Designing an antibody against a cupredoxin-like protein

The starting design was an antibody Fv, a heavy chain (HC) paired with a light chain (LC), set against an EfeO-type cupredoxin-like domain-containing protein from a Gemmatimonadota bacterium. All structures here were computed, and every effect on binding is a prediction drawn from them rather than a measurement.

Target: MRPRYLTALAALTCVLAAGACERSDPELQPDDLLRDSLGLGDADRVHTVRISTEADRERAEPATVEIVPGDLVQFMTEDRRPHTVAFLMDSLPDAEAAFLRGGAQEGSPPLVDPESRFLVSFRDAPEGRYPFVVEGTGEAARGVVVVAPPQGRR

Starting design: VH: EVQLVQSGAEVKEPGSSVKVSCKASGGSLSRYGFSWVRQAPGQGLEWMGVIMPLFGKTNYAQKFQGRVTITADESTTTVYMELSSLRSDDTALYYCARSDLYDKNGQVGPTGLDPWGQGTLVTVSS VL: AIRMTQSPSSLSASVGDRVTITCRASQSVYSRLNWYQQKPGKAPKVLIYGASSLQSGVPSRFSGSGSGTDFTLTISRLQPEDFATYYCQQTLRARSSFGGGTKVEIK

In silico complex, binder last:
């Protein structure tokens, strides 16, 4: 698909025609584990929320994640403390709750090792806000995934 | 308890296609991978491919790339495998099987295949 | 594709014997390795997942060991119901693969 020198030219061309590129932002590309285990590729967009316990409080970084429909969000632990991530199902509108329930994505299993992951697919997700809670050995933390249409200019 | 119930045996001519169904009774397709594995008479297990419906991903063994298509229908909780350009050496028992996509520690990745469907015999005559 | 080589391809054994079956991967699969048992006319049944974890309901005489490229399934005291064909499978990649199988026959 790409000759060696065209790799640089294709990259420049792809940037100039950003709306037509199928390649995701480099920061959102899946890592080797996701590529190997799930067959994710360069067109997939994976947002990472890092989870830890700091000073007796749970932490989700970032606490607000802005995504477009079709993106994935991985909640990834950074320490050896146990964590769970759950969406606040009772505070969701019916469509968003049904979406998460239909994919059995309401909450994570126990995440007990460093770099444990709860991967959530927003494929075909309704636009809206998806608040979540991180629980563990510290005080619980809250965050939100915001599913909105692409802005077209960034 | 989830059971995988497959469609019945088929006899096909060379060059044709076959589409085998696998219904997951009592369960959703979500958060699972569904694999197709075949076994020719007297031979071992041959992995053909997988679908991960939640992520919209399929992966096929290189041997079958271009001839196999695996699809899923969430509304009927049914997975399909279609094999085209059939040859006599495609005569085999075709199984569907389910895997969890997380291990018991929350690590992402396909786990062991459990349960298995009963198998569908496809015979390609000449 | 990750090639899985099982040995032996067949063996004969008596009830009470200790049986050892090996599986070698063409590259490291870490511990992403499963073992299956298949009896004639039946679908395979998972015995071991993650190289060494015993599936619920599987007798403790079955054990798995190894990591990386070399793996072993052991049956400590062979029983009449253990005469079957055994397969390994790597699940490191979404594009999975099986070993060629080991048939365990009555001596």
């Amino acid at each position: 698909m790409r000759p060696r020198y065209l790799t640089a030219l294709a990259a420049l061309t792809c940037v100039l025609a950003a709306g037509a590129c199928e390649r995701s932002d480099p920061e959102l590309q899946p890592d080797d584990l996701l590529r190997d285990s799930l067959g994710l590729g360069d067109a997939d967009r994976v947002h990472t929320v890092r989870i830890s316990t700091e000073a007796d409080r749970e932490r989700a970084e970032p606490a607000t994640v802005e995504i477009v429909p079709g993106d994935l969000v991985q909640f990834m632990t950074e320490d050896r403390r146990p964590h769970t991530v759950a969406f606040l199902m009772d505070s969701l509108p019916d469509a968003e709750a049904a979406f998460l329930r239909g994919g059995a994505q309401e909450g994570s299993p126990p995440l007990v090792d460093p770099e444990s992951r709860f991967l959530v697919s927003f494929r075909d997700a309704p636009e809206g806000r998806y608040p979540f809670v991180v629980e563990g050995t510290g005080e619980a933390a809250r965050g939100v995934v915001v599913v909105a249409p692409p802005q077209g200019r960034r | 308890e989830v059971q995988l119930v497959q469609s019945g045996a088929e006899v096909k001519e060379p060059g044709s296609s076959v589409k085998v169904s696998c219904k997951a009774s009592g369960g959703s397709l979500s958060r699972y991978g569904f694999s197709w594995v075949r076994q020719a008479p007297g031979q071992g297990l041959e992995w053909m491919g997988v679908i991960m419906p939640l992520f919209g991903k399929t992966n096929y063994a290189q041997k079958f790339q271009g001839r196999v298509t695996i699809t899923a229908d969430e509304s009927t909780t049914t997975v399909y495998m279609e094999l085209s350009s059939l040859r006599s050496d495609d005569t085999a028992l075709y199984y569907c099987a389910r895997s969890d996509l997380y291990d018991k520690n929350g690590q992402v990745g396909p786990t062991g295949l459990d349960p298995w469907g009963q198998g569908t015999l496809v015979t390609v005559s000449s | 594709a990750i090639r899985m080589t099982q040995s032996p391809s067949s063996l004969s054994a008596s009830v009470g014997d200790r049986v050892t079956i090996t599986c070698r991967a063409s590259q490291s699969v870490y511990s992403r390795l499963n073992w299956y048992q298949q009896k004639p006319g039946k679908a395979p049944k998972v015995l071991i997942y993650g190289a060494s974890s015993l599936q619920s309901g599987v007798p403790s005489r079955f054990s798995g060991s190894g990591s990386g490229t070399d793996f072993t399934l052991t049956i400590s005291r062979l029983q009449p119901e253990d005469f079957a064909t055994y397969y390994c499978q790597q699940t490191l990649r979404a594009r999975s693969s099986f070993g060629g199988g080991t048939k365990v026959e009555i001596k």

Numbering runs sequentially along each chain. Antibody residues carry HC or LC, and unlabelled residues belong to the target.

In CDR-H2, HC Phe55 lay against Leu38, Leu72, Leu119 and Ser121, while HC Lys57 formed a salt bridge with Asp44. CDR-H1 met the helical turn at Gly102 and Gly103, CDR-H3 reached the strand from Ser116 to Leu119, and CDR-L3 touched the helix bearing Asp36. This design was the first lead.

The mutant HC R31Y + G106V ranked worse than the start. In CDR-H1, HC Tyr31 kept the arginine's contact with Ala104 and added Gly103. In CDR-H3, however, the valine lost the glycine's faint contacts around Pro110 and Arg117, and HC Gln107 lost its hydrogen bond to Ser116. A branched side chain may have suited that loop poorly.

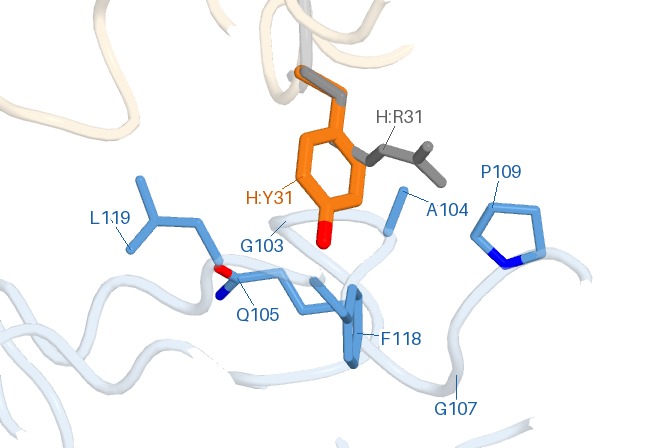
HC R31Y near Gly103 and Ala104, with the old side chain gray, the new one orange and the target's residues blue. Only one of the repeated predictions is pictured each time, with dashes for its possible hydrogen bonds; some don't hold up in repeat predictions, and the text doesn't count them.

HC F55Y + Y102W + G106S + V108D ranked about level with the start, which remained the lead. HC Tyr55 kept the phenylalanine's partners. HC Trp102 traded a hydrogen bond to the Leu119 backbone for packing against Leu34, Leu38 and Leu119, while HC Ser106 and HC Asp108 made no lasting contact. The tryptophan may have made up for the valine's lost contact with Leu38.

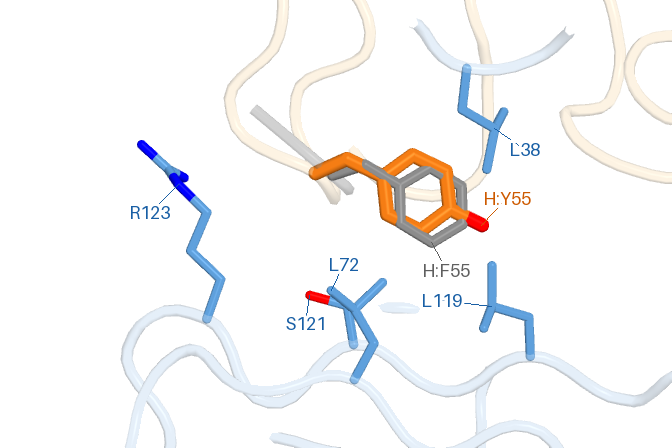
HC F55Y beside Leu38, Leu72 and Leu119.

HC S30E + R31H + L54F + G56R scored far below the start. HC Glu30 lost the serine's hydrogen bond to the Gly102 backbone, although HC His31 found backbone partners nearby. HC Phe54 moved its backbone hydrogen bond from Ser121 to Arg123. HC Arg56 paired with Asp124 but also sat close to Arg123, where charge repulsion plausibly contributed to the loss.

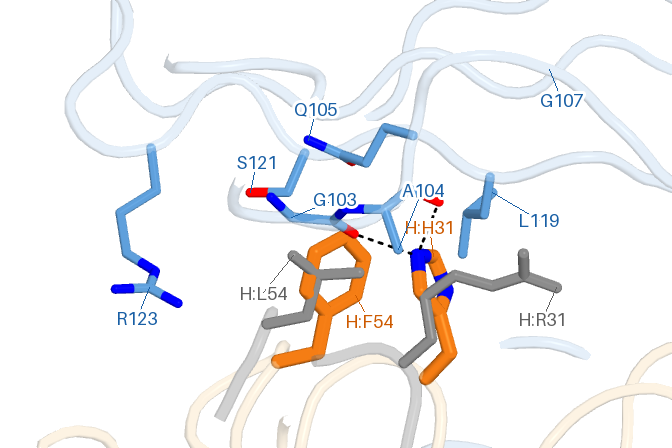
HC L54F and R31H near Gly103, Ala104, Gln105 and Ser121.

HC S28K + G109Q was predicted to be harmless but no help, and was not kept. HC Lys28 reached the Arg101 backbone, HC Gln109 found no stable partner, and HC Ser30 stopped packing against Gly103. These small changes at the rim apparently balanced out.

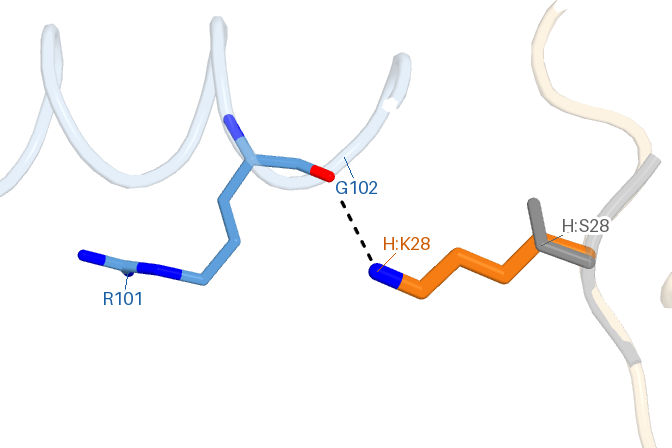
HC S28K beside Arg101 and Gly102.

HC L54I + LC L92F ranked better and became the current lead. HC Ile54 kept Gln105 and the backbone hydrogen bond to Ser121, while shifting its packing from Ser121 to Gly103. LC Phe92 rested against Asp36, which the leucine had only grazed. Either could have improved the fit, since they were not tested apart.

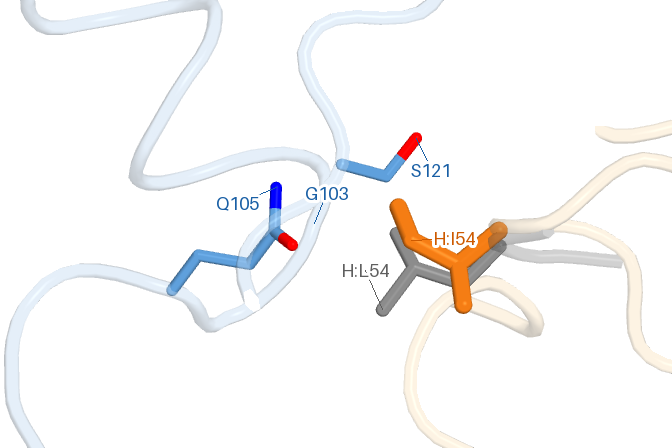
HC L54I among Gly103, Gln105 and Ser121.

HC V108Y + LC A94F brought a large predicted loss. The valine had touched Leu33 and Leu38, whereas HC Tyr108 spread across Leu34, Ser37, Leu38, Arg117 and Leu119. LC Phe94 kept its backbone hydrogen bond with Asp36 and added Ser37. The added contacts did not explain the result, though two rings may have crowded the same helix.

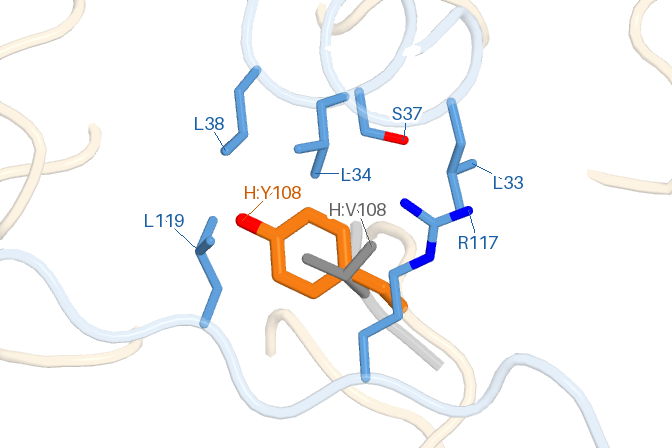
HC V108Y near Leu34, Leu38, Arg117 and Leu119.

HC F55K + G56Q was predicted to weaken binding sharply. HC Lys55 formed a salt bridge with Asp44 and a hydrogen bond to the Gly70 backbone, but gave up Leu38, Leu119 and Ser121. HC Gln56 leaned on Arg123. The new polar bonds probably could not repay the loss of a ring covering the leucine patch.

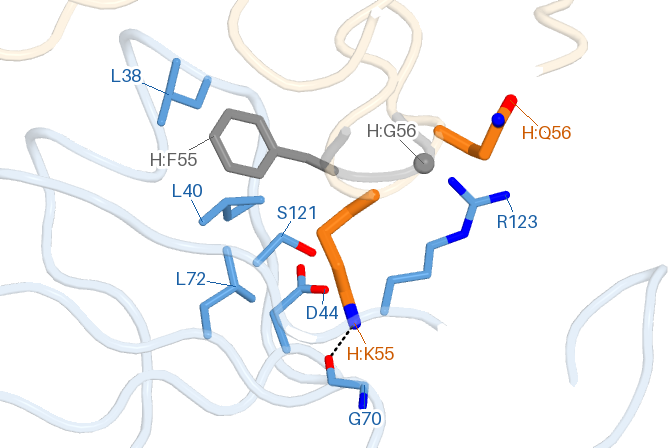
HC F55K and G56Q near Leu38, Asp44, Leu72 and Arg123.

HC M52I + LC R93Q scored above the current lead and replaced it. HC Ile52 met Leu38 as the methionine had, while LC Gln93 gave up the salt bridge with Asp36. Contacts also changed along CDR-H3, where HC Tyr102 gained Pro109, HC Asn105 hydrogen-bonded to Val112 and Asp113, and HC Gln107 released Ser116. The predicted gain may have come from this indirect adjustment.

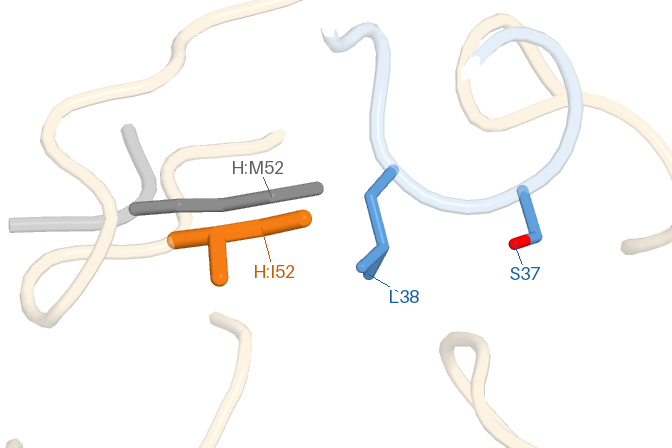
HC M52I beside Ser37 and Leu38.

HC R31S + I54V + G106S + G109F ranked far worse. HC Ser31 exchanged packing on Ala104 for a hydrogen bond to the Gly103 backbone, the shorter HC Val54 lost Gly103, and HC Phe109 only brushed Ser37. HC Ser106 gained a bond to the Pro110 backbone, but CDR-H3 lost its packing against Pro109 and Val112. Poorer packing in several loops was a plausible cause.

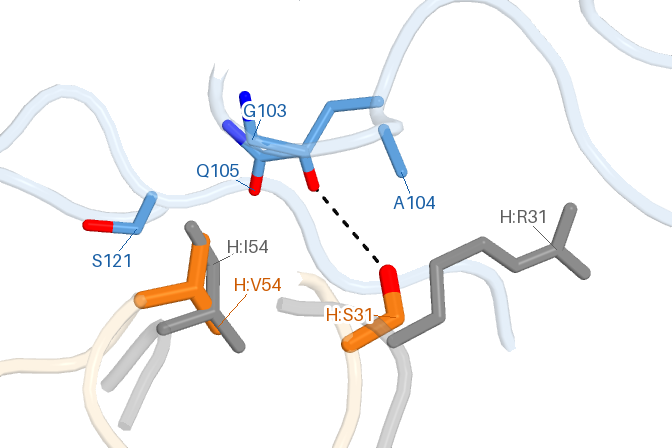
HC I54V and R31S near Gly103, Ala104 and Gln105.

HC F55M + N105K together with LC F92K + A94E was predicted to be very harmful. HC Met55 lost Leu38 and Ser121, and HC Lys105 lost the asparagine's hydrogen bonds to Val112, Asp113 and Ser116. Both new LC residues scarcely reached Asp36, a like charge for the glutamate, and the backbone bond to it disappeared. With so much disturbed, no single mutation could be blamed.

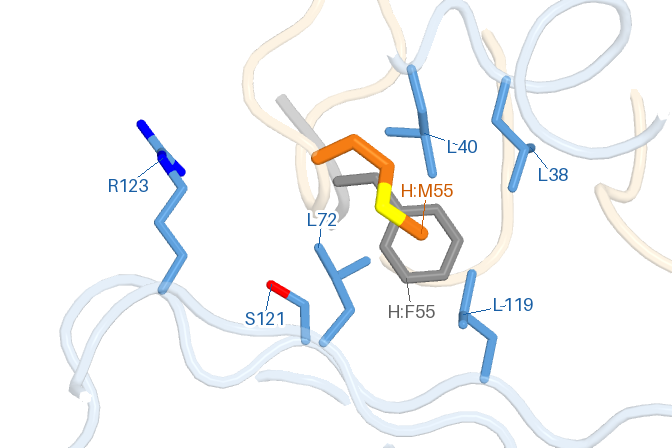
HC F55M near Leu38, Leu72 and Leu119.

HC R31K + G56E + T58I + Q107N was predicted to strengthen binding and became the current lead. HC Glu56 formed a salt bridge with Arg123, which the glycine had hardly reached. HC Asn107 bonded to Asp113 where the glutamine had bonded to the Pro114 backbone, and HC Gly106 gained a backbone bond with Pro110. HC Lys31 still met Ala104, and HC Ile58 stayed off the target. The new polar pairings were the likeliest contributors.

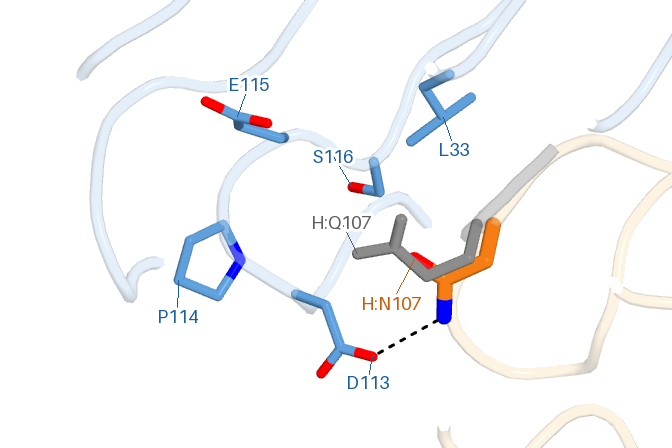
HC Q107N near Asp113 and Pro114.

HC I52Y + I54N scored far below the current lead. HC Tyr52 still touched Leu38, but HC Phe55 no longer did, suggesting that the new ring displaced it. HC Asn54 replaced packing against Gly103 and Gln105 with a hydrogen bond to Gln105, possibly a poor exchange for nonpolar contact.

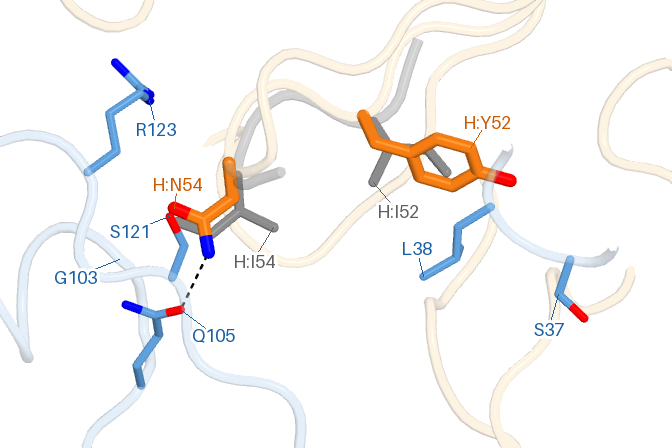
HC I54N and I52Y near Leu38, Gly103 and Gln105.

HC E56G + N107K + L113F with LC Q93S was a large predicted loss. HC Gly56 could not pair with Arg123, and HC Lys107 touched Asp113 without a hydrogen bond or salt bridge, despite its opposite charge. HC Tyr102 also lost Pro109 and Phe118. HC Phe113 remained away from the target and LC Ser93 only skimmed Asp36, so the lost polar pairings seemed the likelier cause.

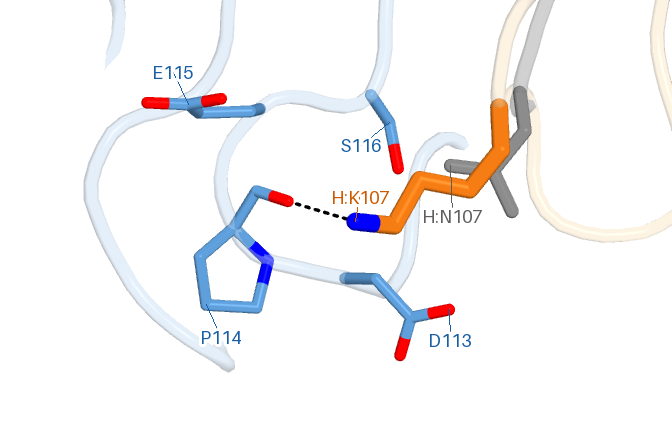
HC N107K beside Asp113 and Pro114.

HC Y102N + P110E ranked far worse. HC Asn102 bonded to the Arg117 backbone, abandoning the tyrosine's bond to Leu119 and its packing against Pro109 and Phe118. HC Glu110 made no lasting contact, and HC Asn105 lost Asp113. Removing both the ring and a rigid proline may have unsettled CDR-H3.

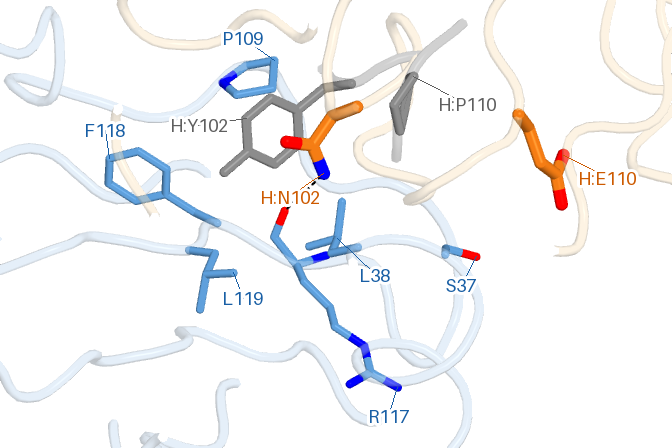
HC Y102N and P110E near Leu38, Pro109, Arg117 and Leu119.

HC Y102Q + G106V scored below the current lead. HC Gln102 kept Pro109 but lost Phe118, and its hydrogen bond moved from Leu119 to Arg117. HC Val106 touched Asp113 but forfeited the glycine's backbone bonds with Pro110 and Arg117, perhaps because valine permits fewer backbone shapes.

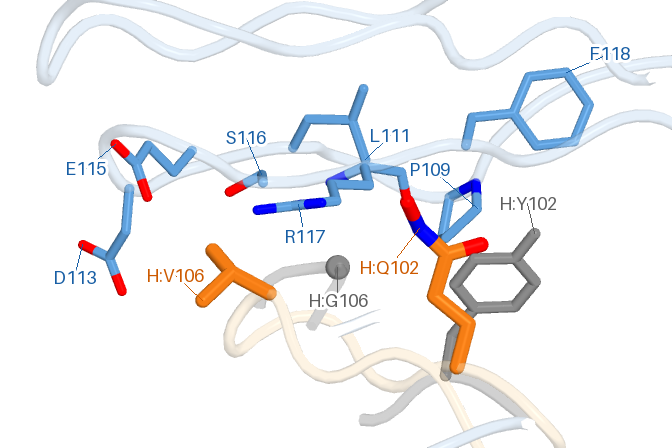
HC Y102Q and G106V near Pro109, Asp113, Arg117 and Phe118.

HC Y102P + G106F + G109R with LC A94V was predicted to weaken binding greatly. The antibody shifted on the target. HC Pro102 and HC Phe106 lay against Leu38, having lost their predecessors' hydrogen bonds, and HC Arg109 found no partner. LC Val94 added Ser37, while HC Glu56 came near the like-charged Asp124. New hydrophobic contact apparently did not replace the former fit of CDR-H3.

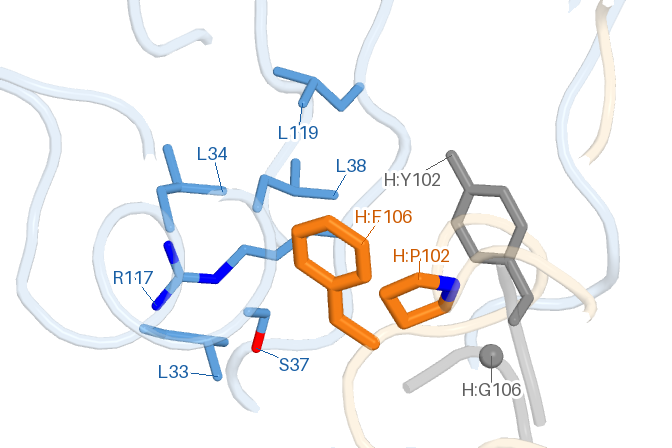
HC G106F and Y102P near Leu34, Leu38 and Arg117, with the old binder laid onto the new pose.

The best design overall therefore carried HC R31K + M52I + L54I + G56E + T58I + Q107N and LC L92F + R93Q. It ranked far better than the start, and its interface was predicted with confidence.

Final design: VH: EVQLVQSGAEVKEPGSSVKVSCKASGGSLSKYGFSWVRQAPGQGLEWMGVIIPIFEKINYAQKFQGRVTITADESTTTVYMELSSLRSDDTALYYCARSDLYDKNGNVGPTGLDPWGQGTLVTVSS VL: AIRMTQSPSSLSASVGDRVTITCRASQSVYSRLNWYQQKPGKAPKVLIYGASSLQSGVPSRFSGSGSGTDFTLTISRLQPEDFATYYCQQTFQARSSFGGGTKVEIK

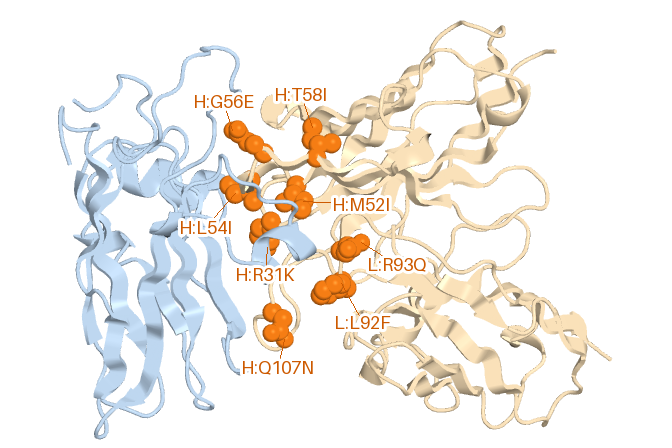
The final complex, with the target pale blue, the antibody pale orange and side chains that differ from the start shown as orange spheres.

Because mutations came in groups, the preferences at individual positions remain inferences. The predictions favored an aromatic ring at HC 55 over Leu38 and Leu119, with isoleucines at HC 52 against Leu38 and HC 54 against Gly103 and Gln105. Around this core they favored complementary charges, HC Glu56 for Arg123 and HC Lys57 for Asp44, and retained HC Ser30 at the Gly102 backbone.

In CDR-H3 they favored an aromatic residue at HC 102 near Leu119, asparagines at HC 105 and HC 107 for Asp113, and glycine at HC 106 for close backbone pairing. Along the helix they favored LC Phe92 against Asp36 and small side chains at HC 108 and LC 94, while the salt bridge from LC 93 appeared dispensable. They argued against removing the rings at HC 55 or HC 102, placing positive charge beside Arg123, and adding bulk at HC 52, HC 106 or LC 94, even when that bulk made new contacts.